Tuning a nanobody against phosphoglycerate kinase

The target is a Donghicola protein annotated as phosphoglycerate kinase, possibly a single domain of it. The nanobody's modelled site is a mostly helical surface with adjoining loops.

Target sequence: MGLDMHAMITKEPLAGEADCNPVEVEDLYSWRRHHGLHAWMKELYFMKGGTDRMFNGATVVLNAQDLDVLHIIIKASPLLETAGLYFDIPDETEILGDLEFVTLARKALADGYSVLYTSSW

Starting nanobody: QVQLVESGGGLVQAGGTLKLSCAASGSIADIFVMAWYRQAPGKQRELVASIDDDGYTYYADSVKGRFTISKDNAENTLYLRMNSLKPEDTAVYYCKALRLRGGKYDDYWGQGTQVTVSS

Structure prediction before any mutation:
Amino acid sequence: MGLDMHAMITKEPLAGEADCNPVEVEDLYSWRRHHGLHAWMKELYFMKGGTDRMFNGATVVLNAQDLDVLHIIIKASPLLETAGLYFDIPDETEILGDLEFVTLARKALADGYSVLYTSSW
Amino acid sequence: QVQLVESGGGLVQAGGTLKLSCAASGSIADIFVMAWYRQAPGKQRELVASIDDDGYTYYADSVKGRFTISKDNAENTLYLRMNSLKPEDTAVYYCKALRLRGGKYDDYWGQGTQVTVSS
């Protein structure tokens, strides 16, 4: 039991960017217990009209603008630590993994896929 | 605990501009997302645009490039500037606030304001 996180890709047409449930999906990336990233994904989900208040098993789509913002946040992470957020201090491995995800997700978008995030916990 | 009051709706010709306002009051400190939704006759309510407490915005594809969401934190007022209006934008527009307090999410809705775009 714990936070399991998955990015998936699909070429299936999607209606909106929250609570989409495509059938034909491929795995893109995964994380475990990356609470800072999960919190960011959850806020994005609610901004896109997501209706699952637990955000457990629900999906959110990441578009190009979202990936650009995430990339900026990842690169600014050391500056955010000086703001005193001790529980969310990222380690070097998490930062490298997040950069790898952004790279893979951008390539998927360029190849005509949609990128989705989901979690279970 | 949160009251939302919309204004600024009305009748406008196609191609016209309107600016909607939503004044928020009450226990507003824990609002982290505000949004505009709309409901046309015979259709389900749909998300139009949203903004978070950091200023990040989201727009439905049908309005992207024509509508601009913004928030005045000093006045606790949400805005929707609607340019290049089309008859298909005719709907009741609702303000929504999403609050997170003590681990619980609450939705708050305004009464709605009618926007009618004549062809």

All structures and binding effects here are computed, and would need confirming by experiment. Numbering runs sequentially along each chain and follows no antibody scheme.

At the start, the binder's CDR2 lies against target Met47, Gln65 and Val69, while CDR1 and CDR3 meet target Phe46. Charged target residues, including Glu43 and Arg53, lie alongside. Each design is built from and compared with the reference, the best sequence so far.

The first design, p.Ser50Pro/p.Asp52Asn, changes two residues touching target Met47: Ser50 hydrogen-bonds to its backbone, and Asp52 also sits near target Glu43. Predicted binding is greatly reduced. No reliable complex emerges, perhaps because proline removes the hydroxyl and constrains the binder's backbone.

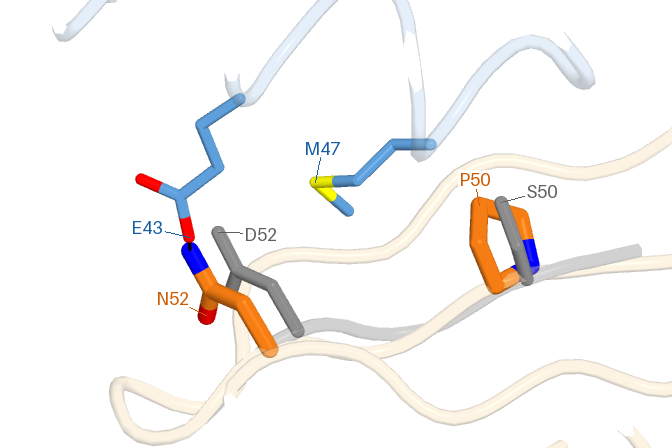
Substitutions p.Ser50Pro/p.Asp52Asn beside target Glu43 and Met47, with old side chains gray, new ones orange and target residues blue. Throughout, dashed lines are the polar contacts of just the one model drawn; the text counts only contacts that most of the models share.

In p.Tyr56Val/p.Asp107Gln, the original tyrosine contacts target Met47 and Val69 and hydrogen-bonds to Gln65 and Asp66, while the aspartate forms a salt bridge with target Arg53. The pair is predicted to be very damaging. The binder's placement becomes uncertain, and losing either set of interactions could explain it.

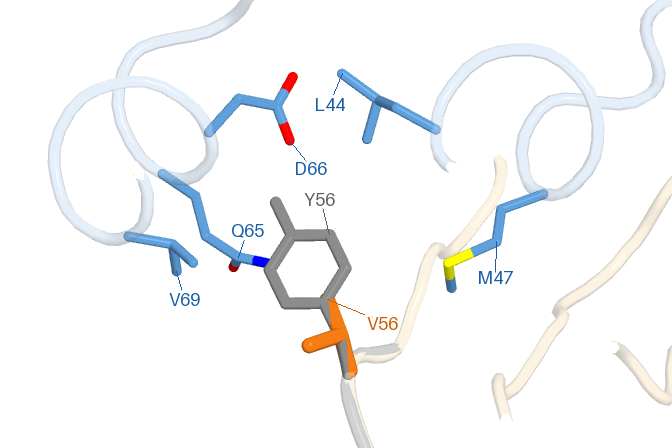
Substitution p.Tyr56Val overlaid on the reference pose, near target Met47, Gln65 and Asp66.

Next, p.Asp52Glu/p.Tyr56Trp enlarges both the acid near target Glu43 and the ring bonded to target Gln65 and Asp66. This is predicted to diminish binding sharply. The new contacts are unresolved, but glutamate keeps the negative charge and tryptophan lacks tyrosine's hydroxyl.

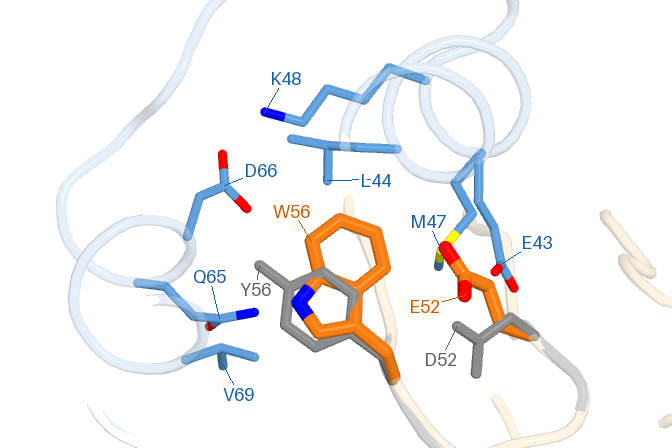
Substitutions p.Asp52Glu/p.Tyr56Trp on the reference pose, near target Glu43, Met47 and Asp66.

The design p.Asp52Lys/p.Asp53Pro replaces both aspartates lying close to target Glu43. Predicted binding is greatly improved, and this becomes the reference. Lys52 forms a salt bridge with Glu43 and rests against target Met47, while Pro53 makes no lasting contact. Turning repulsion into attraction probably explains the gain.

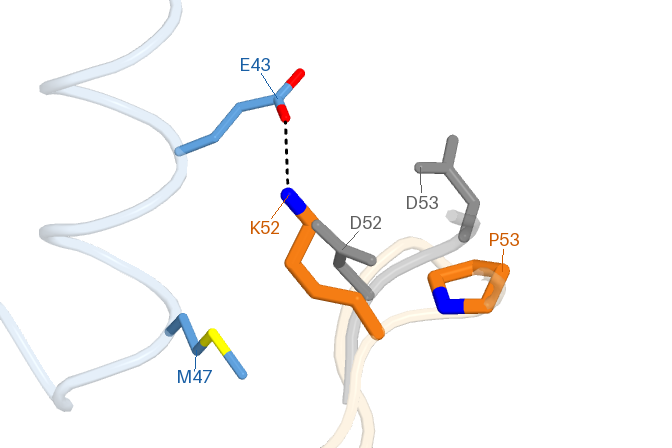
Substitutions p.Asp52Lys/p.Asp53Pro beside target Glu43 and Met47.

With p.Lys52Asp/p.Leu100Trp, the lysine paired with target Glu43 changes along with a leucine that has no stable target contact. The combination is predicted to be very harmful. It yields no dependable pose, plausibly because an acid again faces an acid.

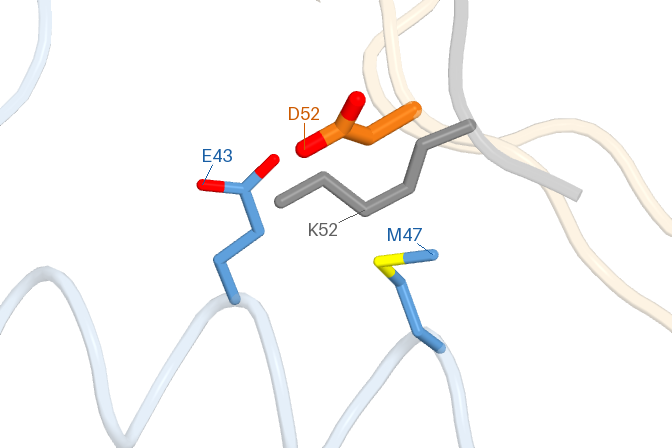
Substitution p.Lys52Asp beside target Glu43 and Met47.

The binder's salt bridges to target Glu43 and Arg53 are both involved in p.Lys52Met/p.Asp107Phe. Predicted binding is much reduced, and the geometry is unclear. Hydrophobic side chains can offer packing, but these probably cannot compensate for the missing charge pairs.

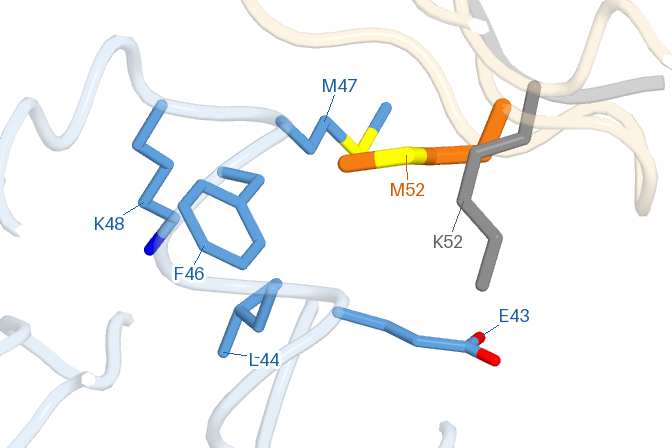
Substitution p.Lys52Met on the reference pose, near target Glu43 and Met47.

In p.Lys52Val/p.Tyr105Arg, the partner of target Glu43 changes together with a tyrosine that lies against target Phe46 and Arg53, bonding to the latter through its backbone. The design is predicted to be severely damaging. No clear arrangement results; valine cannot form a salt bridge, and arginine may repel Arg53.

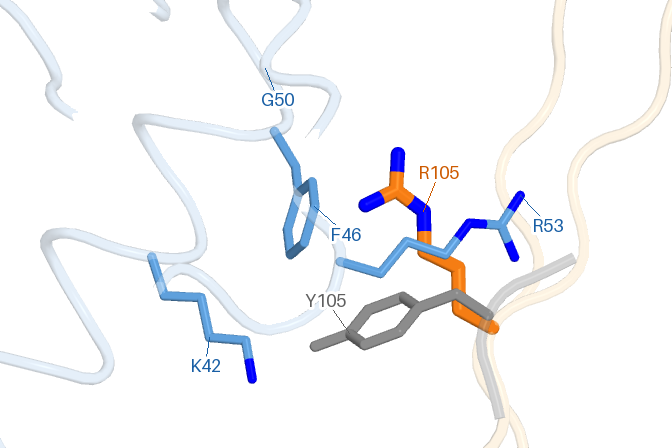
Substitution p.Tyr105Arg on the reference pose, near target Lys42, Phe46 and Arg53.

The pair p.Ile51Leu/p.Tyr56Leu alters an isoleucine that only grazes target Met47 and the tyrosine spanning target Met47, Gln65, Asp66 and Val69. It is predicted to diminish binding greatly. Contacts cannot be assigned, though leucine's inability to make tyrosine's side-chain hydrogen bonds is a likely factor.

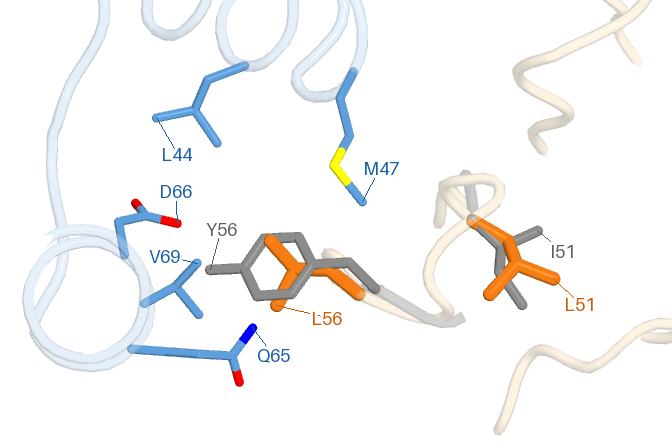
Substitutions p.Ile51Leu/p.Tyr56Leu on the reference pose, near target Met47, Gln65 and Asp66.

Next comes p.Lys52Asp/p.Asp106Tyr, where the lysine bridges to target Glu43 and Asp106 has no persistent target contact. Predicted binding is strongly reduced. Asp52 still touches target Met47, but the bridge is gone, binder Tyr58 loses its contact with Met47, and Tyr106 finds no steady partner. The charge reversal is the likelier cause.

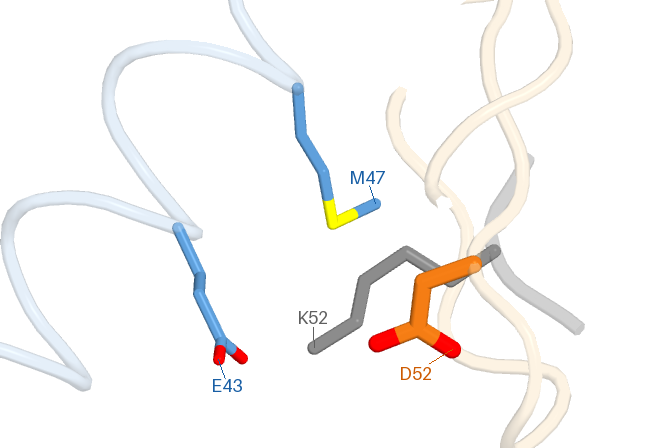
Substitution p.Lys52Asp beside target Glu43 and Met47.

The design p.Phe32Tyr/p.Tyr105Asn changes two rings by target Phe46: Phe32 only brushes it in this reference, while Tyr105 leans on both it and target Arg53. The result is predicted to be very harmful. The binder has no settled position, possibly because small, polar asparagine covers Phe46 poorly.

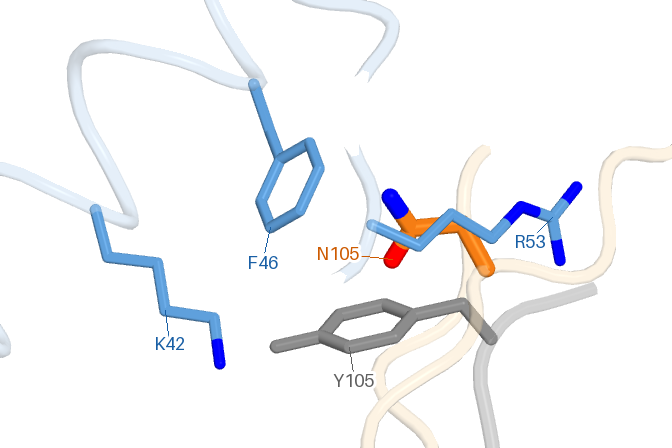
Substitution p.Tyr105Asn on the reference pose, near target Phe46 and Arg53.

In p.Pro53Asp/p.Tyr105Ile, a proline without lasting contacts reverts to aspartate, and the tyrosine against target Phe46 and Arg53 becomes aliphatic. This is predicted to boost binding, so the reference now carries Lys52, Asp53 and Ile105. Ile105 contacts only Phe46, Asp53 has no steady partner, and binder Tyr58 loses touch with target Met47. These contacts do not explain the gain, but Pro53 is evidently dispensable here.

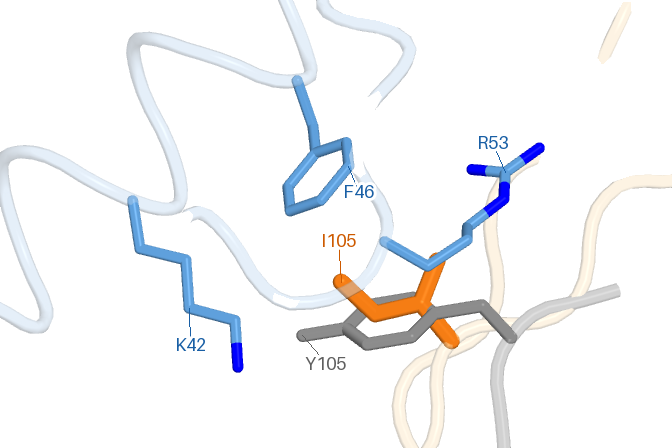
Substitution p.Tyr105Ile beside target Lys42, Phe46 and Arg53.

With p.Val33Leu/p.Ile105Trp, the side chains touching target Met47 and Phe46, respectively, both grow. Predicted binding is reduced. Each keeps its partner, but binder Phe32 no longer rests on Phe46, suggesting that the added bulk displaces a neighbour.

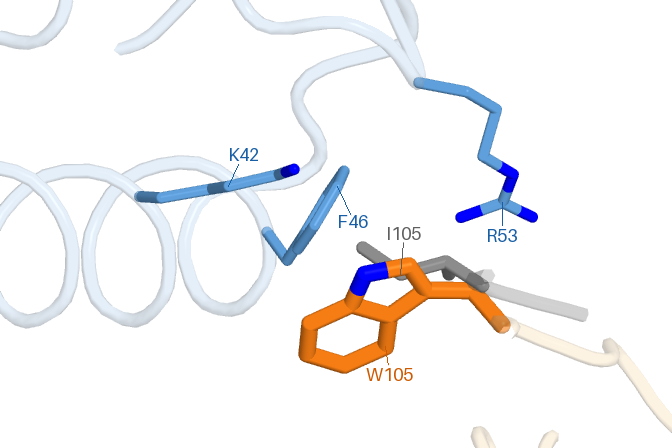
Substitution p.Ile105Trp beside target Lys42, Phe46 and Arg53.

The design p.Lys52Asp/p.Asp107Phe replaces the residues paired with target Glu43 and Arg53. It is predicted to be highly damaging. No trustworthy complex forms, consistent with losing both bridges and restoring repulsion at Glu43.

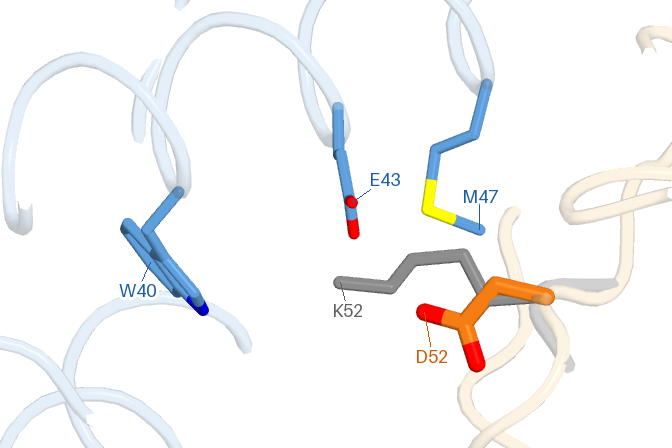
Substitution p.Lys52Asp on the reference pose, near target Trp40, Glu43 and Met47.

In p.Ser50Asp/p.Leu98Glu, acids replace the serine bonded to target Met47's backbone and the leucine against target Phe46. Predicted binding is greatly reduced, with the pose left uncertain. Both positions face nonpolar side chains, where stripping water from a charge is probably costly.

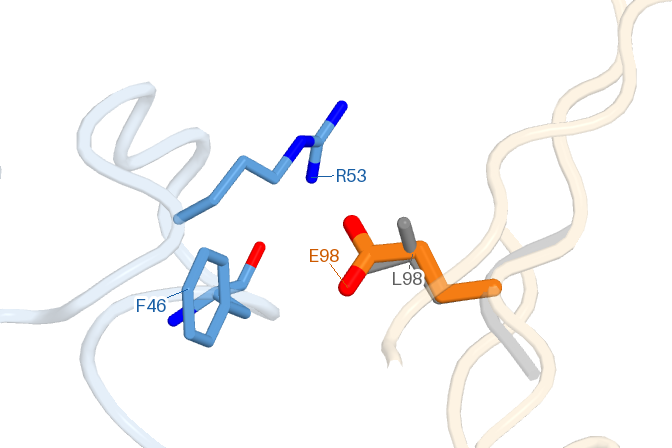
Substitution p.Leu98Glu on the reference pose, near target Phe46 and Arg53.

Both residues changed in p.Ser50Tyr/p.Tyr56Arg make hydrogen bonds, the serine to target Met47 and the tyrosine to target Gln65 and Asp66. Together the substitutions are predicted to diminish binding steeply. The interface is poorly defined; a ring may not fit at position 50, and arginine may not reproduce Tyr56's packing.

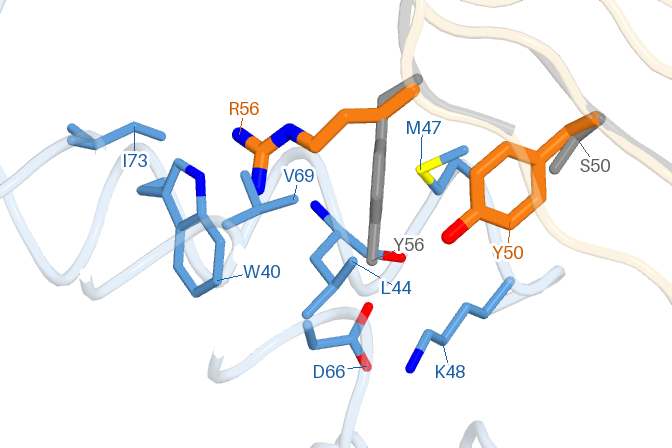
Substitutions p.Ser50Tyr/p.Tyr56Arg on the reference pose, near target Met47, Asp66 and Val69.

The design p.Tyr56Val/p.Thr57Arg changes that same tyrosine and a threonine whose backbone bonds to target Gln65. It is predicted to be harmful. Arg57 keeps the backbone bond, which needs no particular side chain. Val56 reaches only target Met47, and binder Phe32 loses contact with target Phe46. The missing tyrosine interactions probably account for much of the decline.

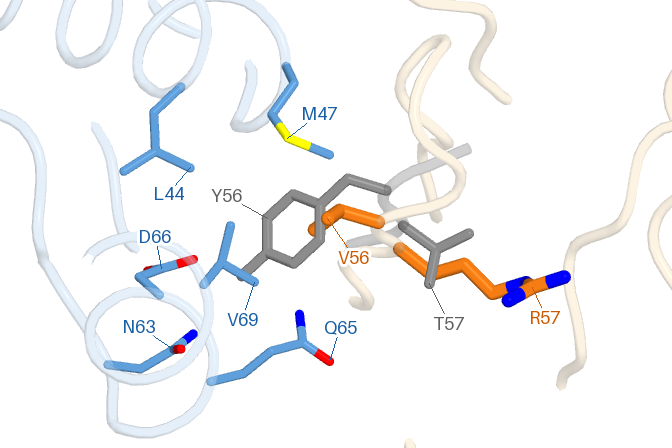
Substitutions p.Tyr56Val/p.Thr57Arg beside target Met47, Gln65, Asp66 and Val69.

In p.Ser50Lys/p.Ile51His, the original serine bonds to target Met47 and the isoleucine just skims it. Predicted binding is sharply reduced. No convincing pose is found, perhaps because a long, charged lysine cannot occupy serine's small space.

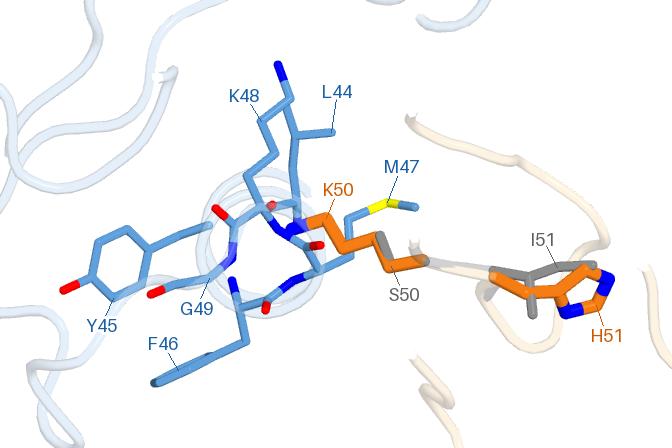
Substitutions p.Ser50Lys/p.Ile51His on the reference pose, near target Met47 and Lys48.

The pair p.Ser50Val/p.Tyr58Asp replaces that serine and a tyrosine lying against target Glu17 and Lys48. This is predicted to be very damaging. The new contacts are unknown, but valine lacks the hydroxyl, and aspartate gives up ring packing and may repel Glu17.

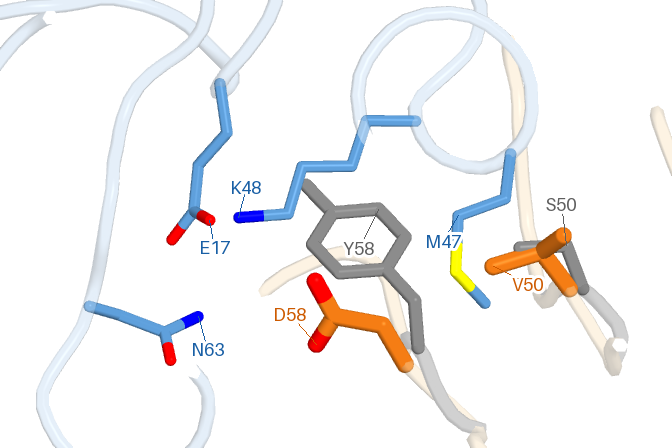
Substitutions p.Ser50Val/p.Tyr58Asp on the reference pose, near target Glu17, Met47 and Lys48.

With p.Tyr58Asn/p.Ile105Leu, the ring against target Glu17 and Lys48 changes along with the isoleucine on target Phe46. Predicted binding is much reduced, and the binder cannot be placed reliably. Losing the ring is the larger chemical change, although leucine's different branching could also matter.

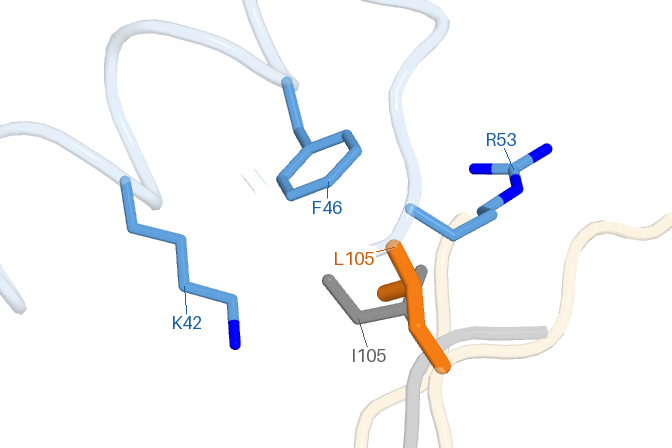
Substitution p.Ile105Leu on the reference pose, near target Lys42, Phe46 and Arg53.

The best design overall is p.Asp52Lys/p.Tyr105Ile relative to the start. Its predicted binding is greatly improved, and its interface is modelled with confidence.

Final nanobody: QVQLVESGGGLVQAGGTLKLSCAASGSIADIFVMAWYRQAPGKQRELVASIKDDGYTYYADSVKGRFTISKDNAENTLYLRMNSLKPEDTAVYYCKALRLRGGKIDDYWGQGTQVTVSS

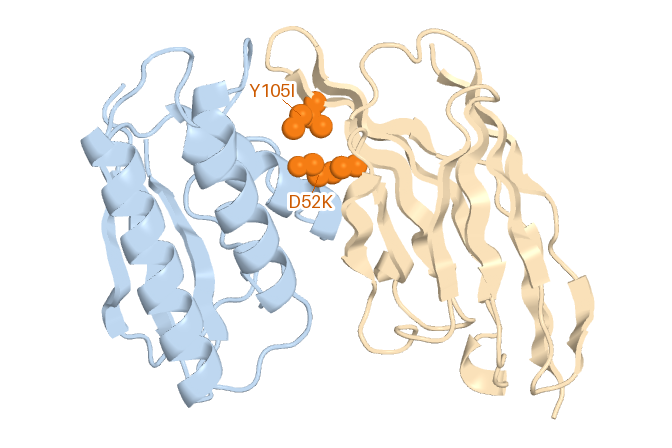
The whole final complex, with the target pale blue, the binder pale orange and the changed side chains, Lys52 and Ile105, as orange spheres.

The predictions favor a binder that surrounds target Met47 and Phe46 and complements the nearby charges. The clearest preference is a positive side chain at binder position 52, where lysine pairs with target Glu43 while lying along Met47. Binder Asp107 supplies the opposite charge for target Arg53.

Around target Met47, the favored binder residues are a compact Val33, a small hydrogen-bonding Ser50, and Tyr56, which combines ring packing with bonds to target Gln65 and Asp66. Binder Tyr58 and Leu47 cover target Lys48, while hydrophobic Phe32, Leu98 and Ile105 cover target Phe46.

The predictions disfavor acidic or neutral replacements for Lys52, bulk or charge at position 50, polar residues or tryptophan at 105, and loss of Tyr56, Tyr58 or Asp107. Because the substitutions all come in pairs, each single-position preference remains an inference.